# Mutating a nanobody against a Planctomycetota response regulator

The target is a response regulator from Planctomycetota, possibly a single domain of it: MLAKQAAMSRRGTVLLVDDNELFRESLADLLALEGAEICEAANGREALEKAKSRALDLAVLDLNLPDTTGVKVYSEIVRVQPTPCIFMTAEAEAALVDEAFELHPLELLRKPFEIGVFRDLVRRVLFGK

The starting binder is a nanobody, numbered sequentially along its chain: QVQLQESGGGLVQAGGSLRLSCAASGRTSSIKGIGWFRQAPGKEREFVATIDWRAFFLYYTDSVKGRFTISRDNAKNTVYLQMNSLKPDDTAVYYCAAALERSFEYYTESIFDYWGQGTQVTVSS

In silico complex, binder last:
């Protein structure tokens, strides 16, 4: 009973990492409409603190962060827990994009991106089996 | 209260281009998205493209992907629809519409609260 209730109340936790506050809030609002629990971070240090303290079902990471790269953050996240990811970028050097793909993300989205691709990935990961 | 005014429609040959504008006025701080819909003679109105008001997210119907680009100037309350490689099938009245709530479903008419009067686009063969 308690395990079933906890499982049914858990709606999938998304770690959302982006230093642009307005963009992060907009995307978090959309994720919340889908029933996700959102764990926000504005930089790599915050992201890693939260990855160490919470179970995550999806990581959504900007490749360019003020203190590090999304690639380095994701590399550290997977050491703590297996987590699928979506990378985002407005601008990135080809080498950083190549590094990101070596981590086998679900997708890399260039901003501004078509939200349908993002929505379909989120729904599959968080609500599909 | 939001008011929307479309402009930029007209007659163009197949393969040509037009740029539509949607100027928003009134309580524009309440807008979360602006979309374009179109209605051809004898058909139901259909979704074309929507842009999130902050220009973070884009939505396109499949038939216009790669040909149409929706954009917004951050400093202006105007959304643009650049239509390239126009086809006779693109002939329609084009309406802009404003939504006051965020949604993954910005391709559904019921999400949009305010509508413009429409501008005619005619693509000749």
């Amino acid at each position: 009973m308690l395990a079933k209730q906890a499982a049914m109340s858990r709606r999938g936790t998304v770690l959302l990492v982006d230093d642009n506050e307005l963009f992060r809030e907009s995307l978090a609002d959309l994720l919340a409409l889908e029933g996700a629990e959102i764990c926000e971070a504005a930089n790599g240090r915050e992201a890693l603190e939260k990855a160490k303290s919470r179970a995550l079902d999806l990581a959504v990471l900007d490749l360019n962060l003020p203190d590090t790269t999304g690639v380095k953050v994701y590399s550290e996240i997977v050491r703590v827990q297996p987590t699928p990811c979506i990378f985002m970028t407005a601008e990135a050097e080809a080498a950083l994009v190549d590094e990101a793909f070596e981590l086998h993300p679900l997708e890399l989205l260039r901003k501004p991106f078509e939200i349908g691709v993002f929505r379909d990935l989120v729904r599959r990961v968080l609500f599909g089996k | 209260q939001v008011q929307l005014q479309e402009s930029g429609g007209g007659l163009v040959q197949a393969g040509g281009s037009l740029r539509l504008s949607c100027a928003a006025s009134g309580r524009t701080s309440s807008i979360k998205g602006i979309g374009w819909f179109r209605q051809a003679p004898g058909k139901e109105r259909e979704f074309v493209a929507t842009i999130d008001w902050r220009a973070f997210f884009l939505y396109y119907t499949d038939s216009v992907k790669g040909r149409f680009t929706i954009s917004r100037d951050n400093a202006k309350n105007t959304v643009y629809l650049q239509m390239n490689s126009l086809k006779p099938d693109d002939t329609a009245v084009y309406y802009c519409a404003a939504a006051l709530e965020r949604s993954f479903e910005y391709y559904t008419e019921s999400i949009f609260d305010y509508w413009g009067q429409g501008t005619q686009v005619t693509v000749s063969s």

Every structure and binding effect described here is predicted by computation, not measured.

1. What happens when the binder's CDR2 loop is changed from F to L at position 57? The mutant comes out far behind the starting design in the prediction. F57 lies against a largely hydrophobic patch formed by the target's F23, S26, L27, L30, F113 and I115, whereas the mutant cannot be placed reliably on the target. Leucine is also hydrophobic, so the patch probably needs the size or flat face of the ring. The starting design remains the baseline.

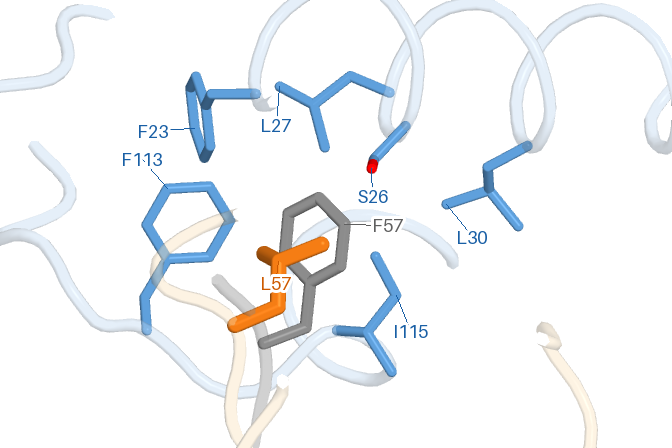
F to L at position 57, with the old side chain in gray, the new one in orange and target residues F23, S26, L27, L30, F113 and I115 in blue. These views use one predicted model apiece and draw its polar contacts as dashes; the description keeps to bonds found in a majority of the models.

2. How does the binder fare with two CDR2 mutations, R to S at position 54 and F to Q at position 57? The pair comes out far behind in the prediction and is dropped. In the baseline, R54 rests on the target's L22 and F57 covers the hydrophobic patch; the mutant has no dependable binding position. A polar glutamine plausibly suits that patch poorly, but the two effects cannot be separated.

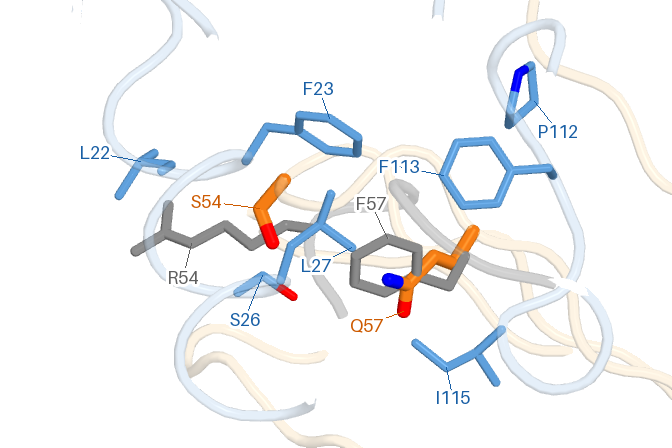
R to S at position 54 and F to Q at position 57, with target residues including L22, F23, L27, F113 and I115.

3. What about A to L at position 55, also in CDR2? In the prediction, this mutant comes out far behind the baseline, which stays. The binder's A55 only grazes the target's P112, and with leucine the model finds no convincing complex. So faint a contact explains little, though leucine may reach too far for the space available.

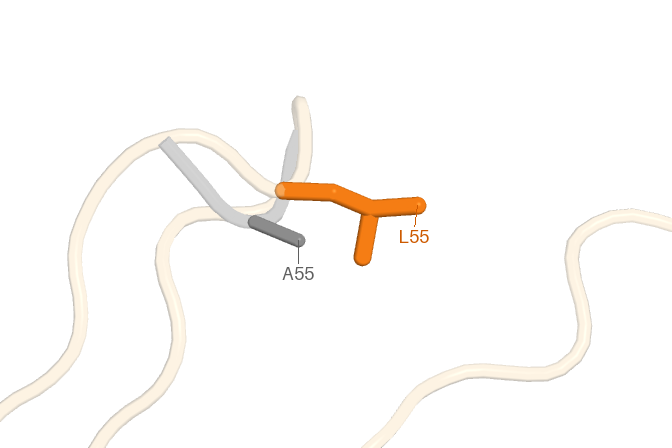
A to L at position 55, with no target residue near enough to be drawn.

4. What does I to M at position 34, in CDR1, do? It comes out ahead in the prediction and becomes the baseline. Neither side chain keeps steady contact with the target, but the interface shifts elsewhere. In the binder's CDR3, F104 gains contact with the target's D29 and L33, and E105 forms a salt bridge with the target's R119. Meanwhile, the binder's F57 loses touch with S26 and L30, and its R102 no longer rests against S26. The flexible methionine may act indirectly, by altering how the binding loops settle.

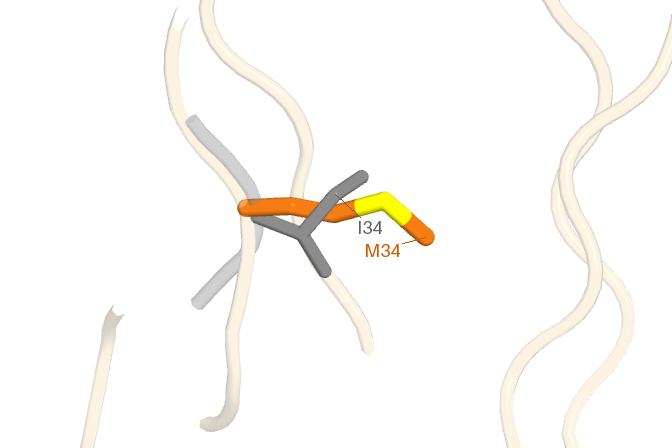
I to M at position 34, with the old binder laid onto the new pose and no target residue close enough to show.

5. How does L to Y at position 58, in CDR2, compare? The mutant comes out far behind in the prediction and is set aside. The binder's L58 nestles against P112 and F113 in a target loop, while its backbone hydrogen-bonds to the backbone of F113 and I115. With tyrosine, the binder's placement becomes uncertain. Backbone pairing requires a close approach, which a bulky ring might obstruct.

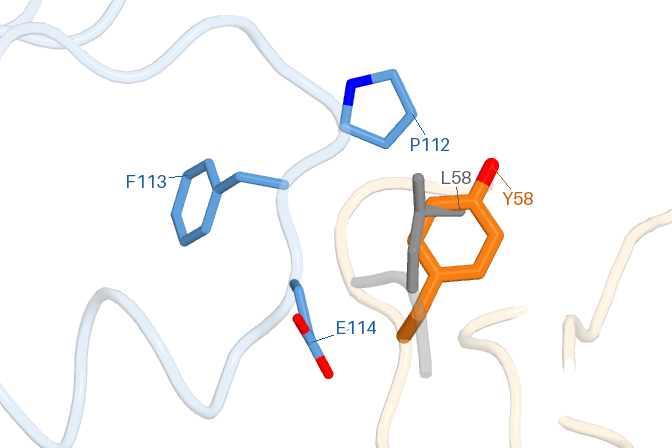
L to Y at position 58, beside target residues P112, F113 and E114.

6. What follows from L to V at position 100, in CDR3? The mutant comes out about level in the prediction, so the baseline keeps its leucine. Neither residue touches the target consistently, which is probably why shortening the side chain matters so little.

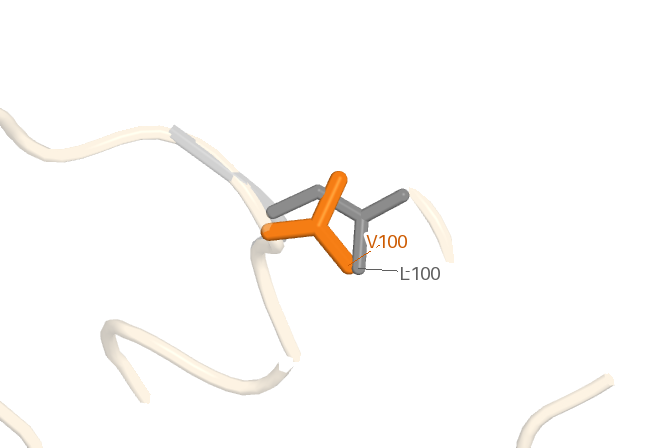
L to V at position 100, with no target residue within drawing range.

7. What if F to S at position 57 is combined with L to Y at position 58? Together they come out far behind in the prediction, and neither is kept. The baseline's F57 contacts the target's F23, L27, F113 and I115, and its L58 lines up with the target loop. The mutant yields no trustworthy arrangement. A small, polar serine would be expected to cover the patch poorly, but the tyrosine was already very costly alone, so serine's share is unknown.

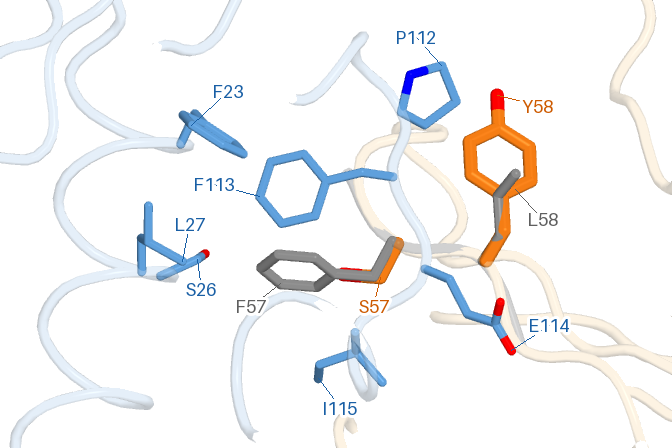
F to S at position 57 and L to Y at position 58, laid onto the earlier design's pose, with target residues including F23, L27, P112, F113 and I115.

8. And L to A at position 58? Alanine comes out far behind in the prediction, leaving the baseline as it is. It has the same backbone groups as leucine, yet the model cannot settle on a complex. This suggests that the hydrogen bonds to the target's F113 and I115 need support from a side chain that fits against P112 and F113. Tyrosine may be too large for that role and alanine too small.

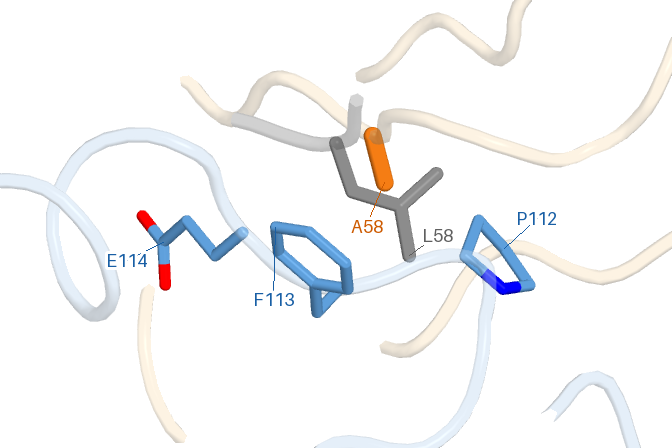
L to A at position 58, next to the target's P112, F113 and E114.

9. What is the effect of F to Y at position 56, in CDR2, together with Y to L at position 107, in CDR3? This mutant comes out far behind in the prediction and is discarded. The binder's F56 sits against L22, F23 and S26 on a target helix, while its Y107 only brushes the target's R119. After the mutations, no binding position is well supported. The added hydroxyl may fit badly against the helix, or Y107 may help shape CDR3; neither mutation is tested alone.

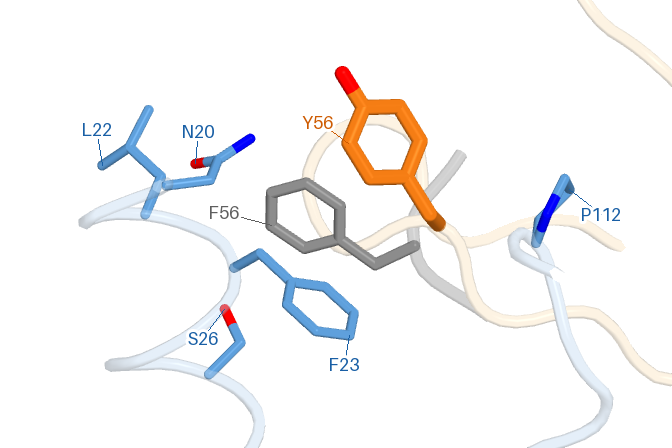
F to Y at position 56, with target residues N20, L22, F23, S26 and P112.

10. Where does F to I at position 104, in CDR3, leave the binder? It comes out far behind in the prediction, and phenylalanine stays. F104 spans the target's D29, L30, L33 and I115, but the isoleucine mutant has no reliable fit to the target. Though hydrophobic, a shorter, branched side chain probably cannot cover this helical surface as the ring does.

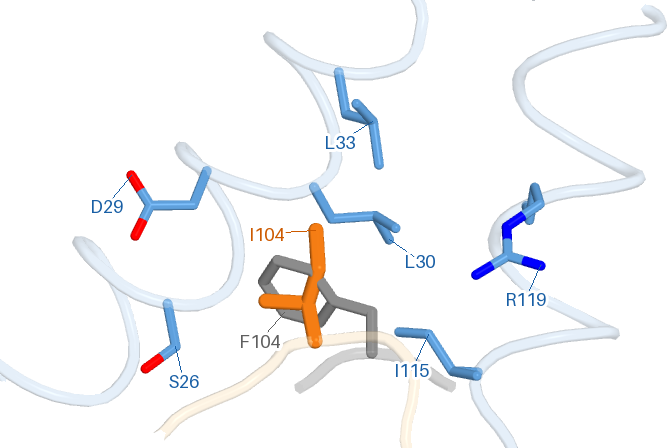
F to I at position 104, among target residues S26, D29, L30, L33, I115 and R119.

11. How about F to N at position 104? In the prediction, asparagine also comes out far behind, so the baseline holds. The ring's contacts with the target's D29, L30, L33 and I115 give way to a complex too uncertain to interpret. A small amide is presumably a poor partner for leucine and isoleucine side chains.

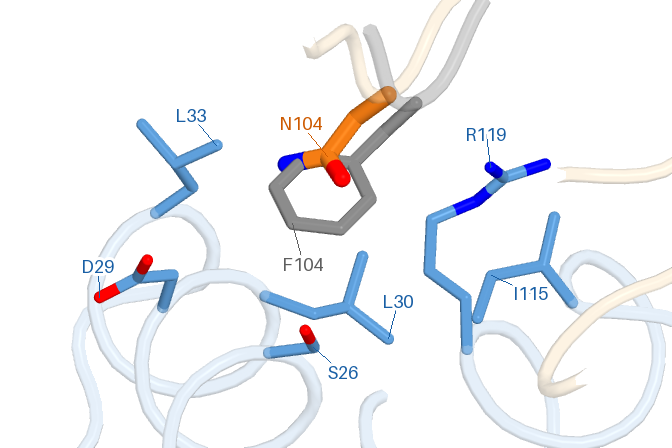
F to N at position 104, with the target's S26, D29, L30, L33, I115 and R119.

12. What comes of R to H at position 54, in CDR2? Histidine comes out ahead in the prediction and joins M34 in the baseline. In the previous baseline, R54 hardly reaches the target's L22, whereas H54 lies against it. A compact, mostly uncharged ring may suit a leucine neighbor better than a long, charged chain does. Further away, the binder's R102 regains a salt bridge with the target's D29, and the backbone of its F104 regains a hydrogen bond to the target's R119.

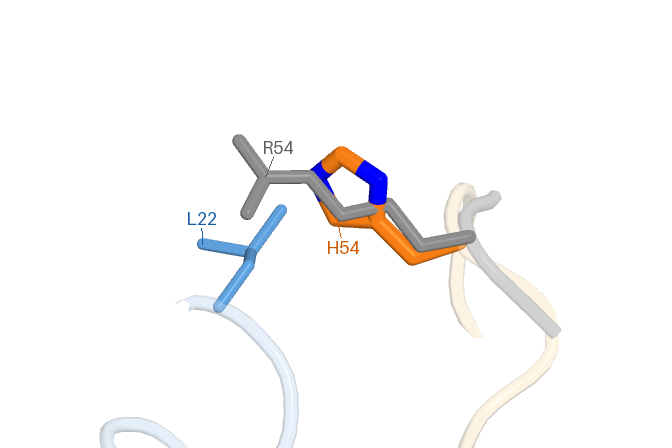
R to H at position 54, beside the target's L22.

13. What results from A to V at position 55 plus L to E at position 100? The pair comes out ahead in the prediction, and both mutations enter the baseline. The binder's V55 makes real contact with the target's P112, which alanine only grazed. E100, like leucine, has no lasting target contact, and a backbone hydrogen bond between the binder's F56 and the target's F113 is lost. Valine may fill a gap too tight for leucine, and glutamate may suit an exposed position, but the gain cannot be assigned to either alone.

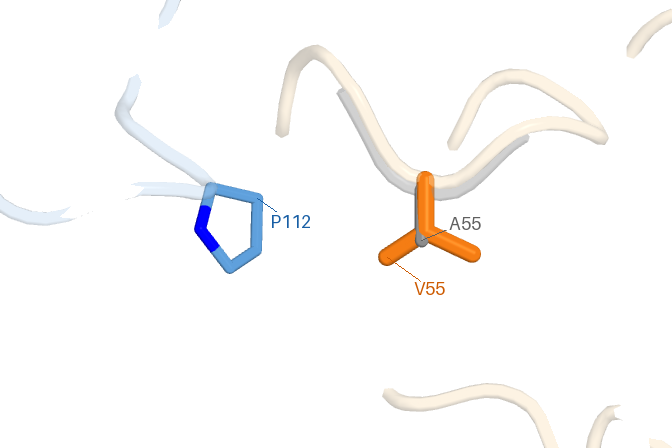
A to V at position 55, next to the target's P112.

14. How does F to W at position 104 perform? The mutant comes out far behind in the prediction and is not kept. F104 contacts the target's D29, L30, L33 and I115, with a backbone hydrogen bond to R119, but W104 retains only the contact with L30. The salt bridge from the binder's E105 to R119 also disappears. The larger ring system seems not to seat properly, and may displace this stretch of CDR3.

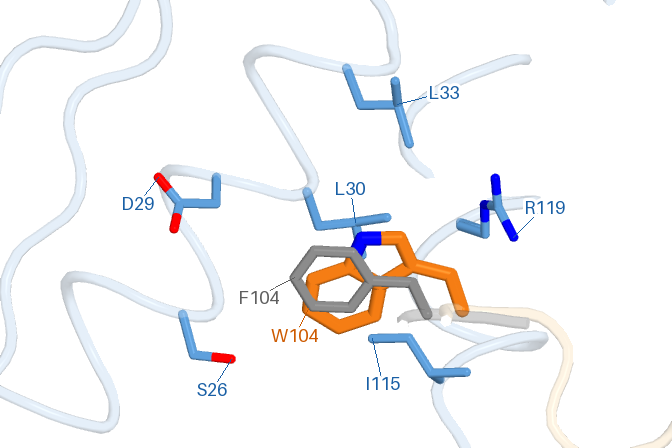
F to W at position 104, amid target residues S26, D29, L30, L33, I115 and R119.

15. What does L to V at position 58 bring? Valine comes out behind in the prediction, though by less than tyrosine or alanine did against their baseline, and leucine stays. V58 still touches the target's P112 and F113, adds contact with E114 and keeps the backbone pairing with F113. However, its hydrogen bond to I115 is lost, as is the one from the binder's F104 to the target's R119. Branching next to the backbone may disturb alignment with the target loop.

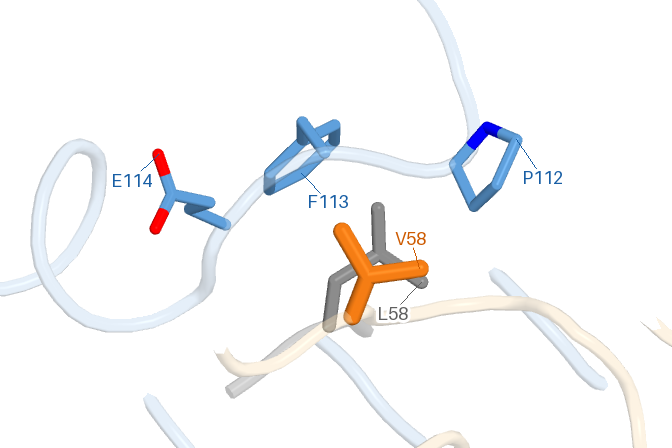
L to V at position 58, with target residues P112, F113 and E114.

The best design overall is mutant 13, which carries I to M at position 34, R to H at position 54, A to V at position 55 and L to E at position 100. It comes out far ahead of the starting design in the prediction, with a confidently modelled interface. Its sequence is: QVQLQESGGGLVQAGGSLRLSCAASGRTSSIKGMGWFRQAPGKEREFVATIDWHVFFLYYTDSVKGRFTISRDNAKNTVYLQMNSLKPDDTAVYYCAAAEERSFEYYTESIFDYWGQGTQVTVSS

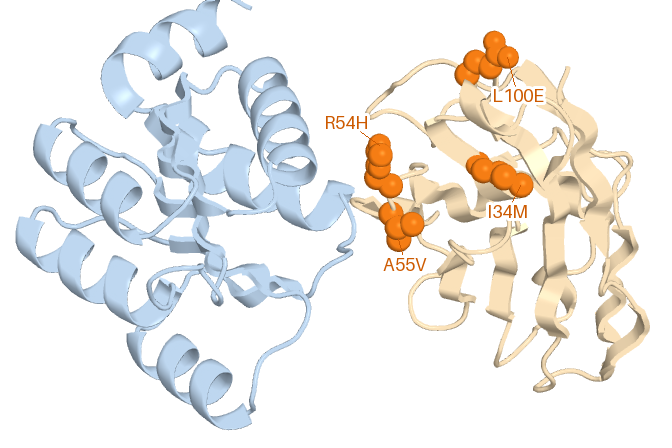
The whole final complex, with the target in pale blue, the binder in pale orange and the side chains that differ from the start as orange spheres.

For this target, the predictions favor a closely fitted hydrophobic core. The binder's F57 covers the target's F23, L27, F113 and I115, its F104 covers D29, L30, L33 and I115, and its F56 lies along L22, F23 and S26. Phenylalanine is preferred at both 57 and 104, while the evidence at 56 comes only from a double mutant. Position 58 favors leucine, which fits against the target's P112 and F113 while pairing with the backbone of F113 and I115.

Around this core, the binder's Y59 and Y60 touch the target's I115 and E114, respectively. Salt bridges join the binder's K65, R102 and E105 to the target's E114, D29 and R119, respectively, although none is tested by mutation. The predicted gains come from the margins and from positions outside the interface: histidine at 54, methionine at 34, and valine at 55 together with glutamate at 100.

The predictions argue against leucine at 55, against smaller or polar side chains at 57 and 104, against tryptophan at 104, and against tyrosine, alanine or valine at 58. At the core positions, they favor matching shape as well as hydrophobic character.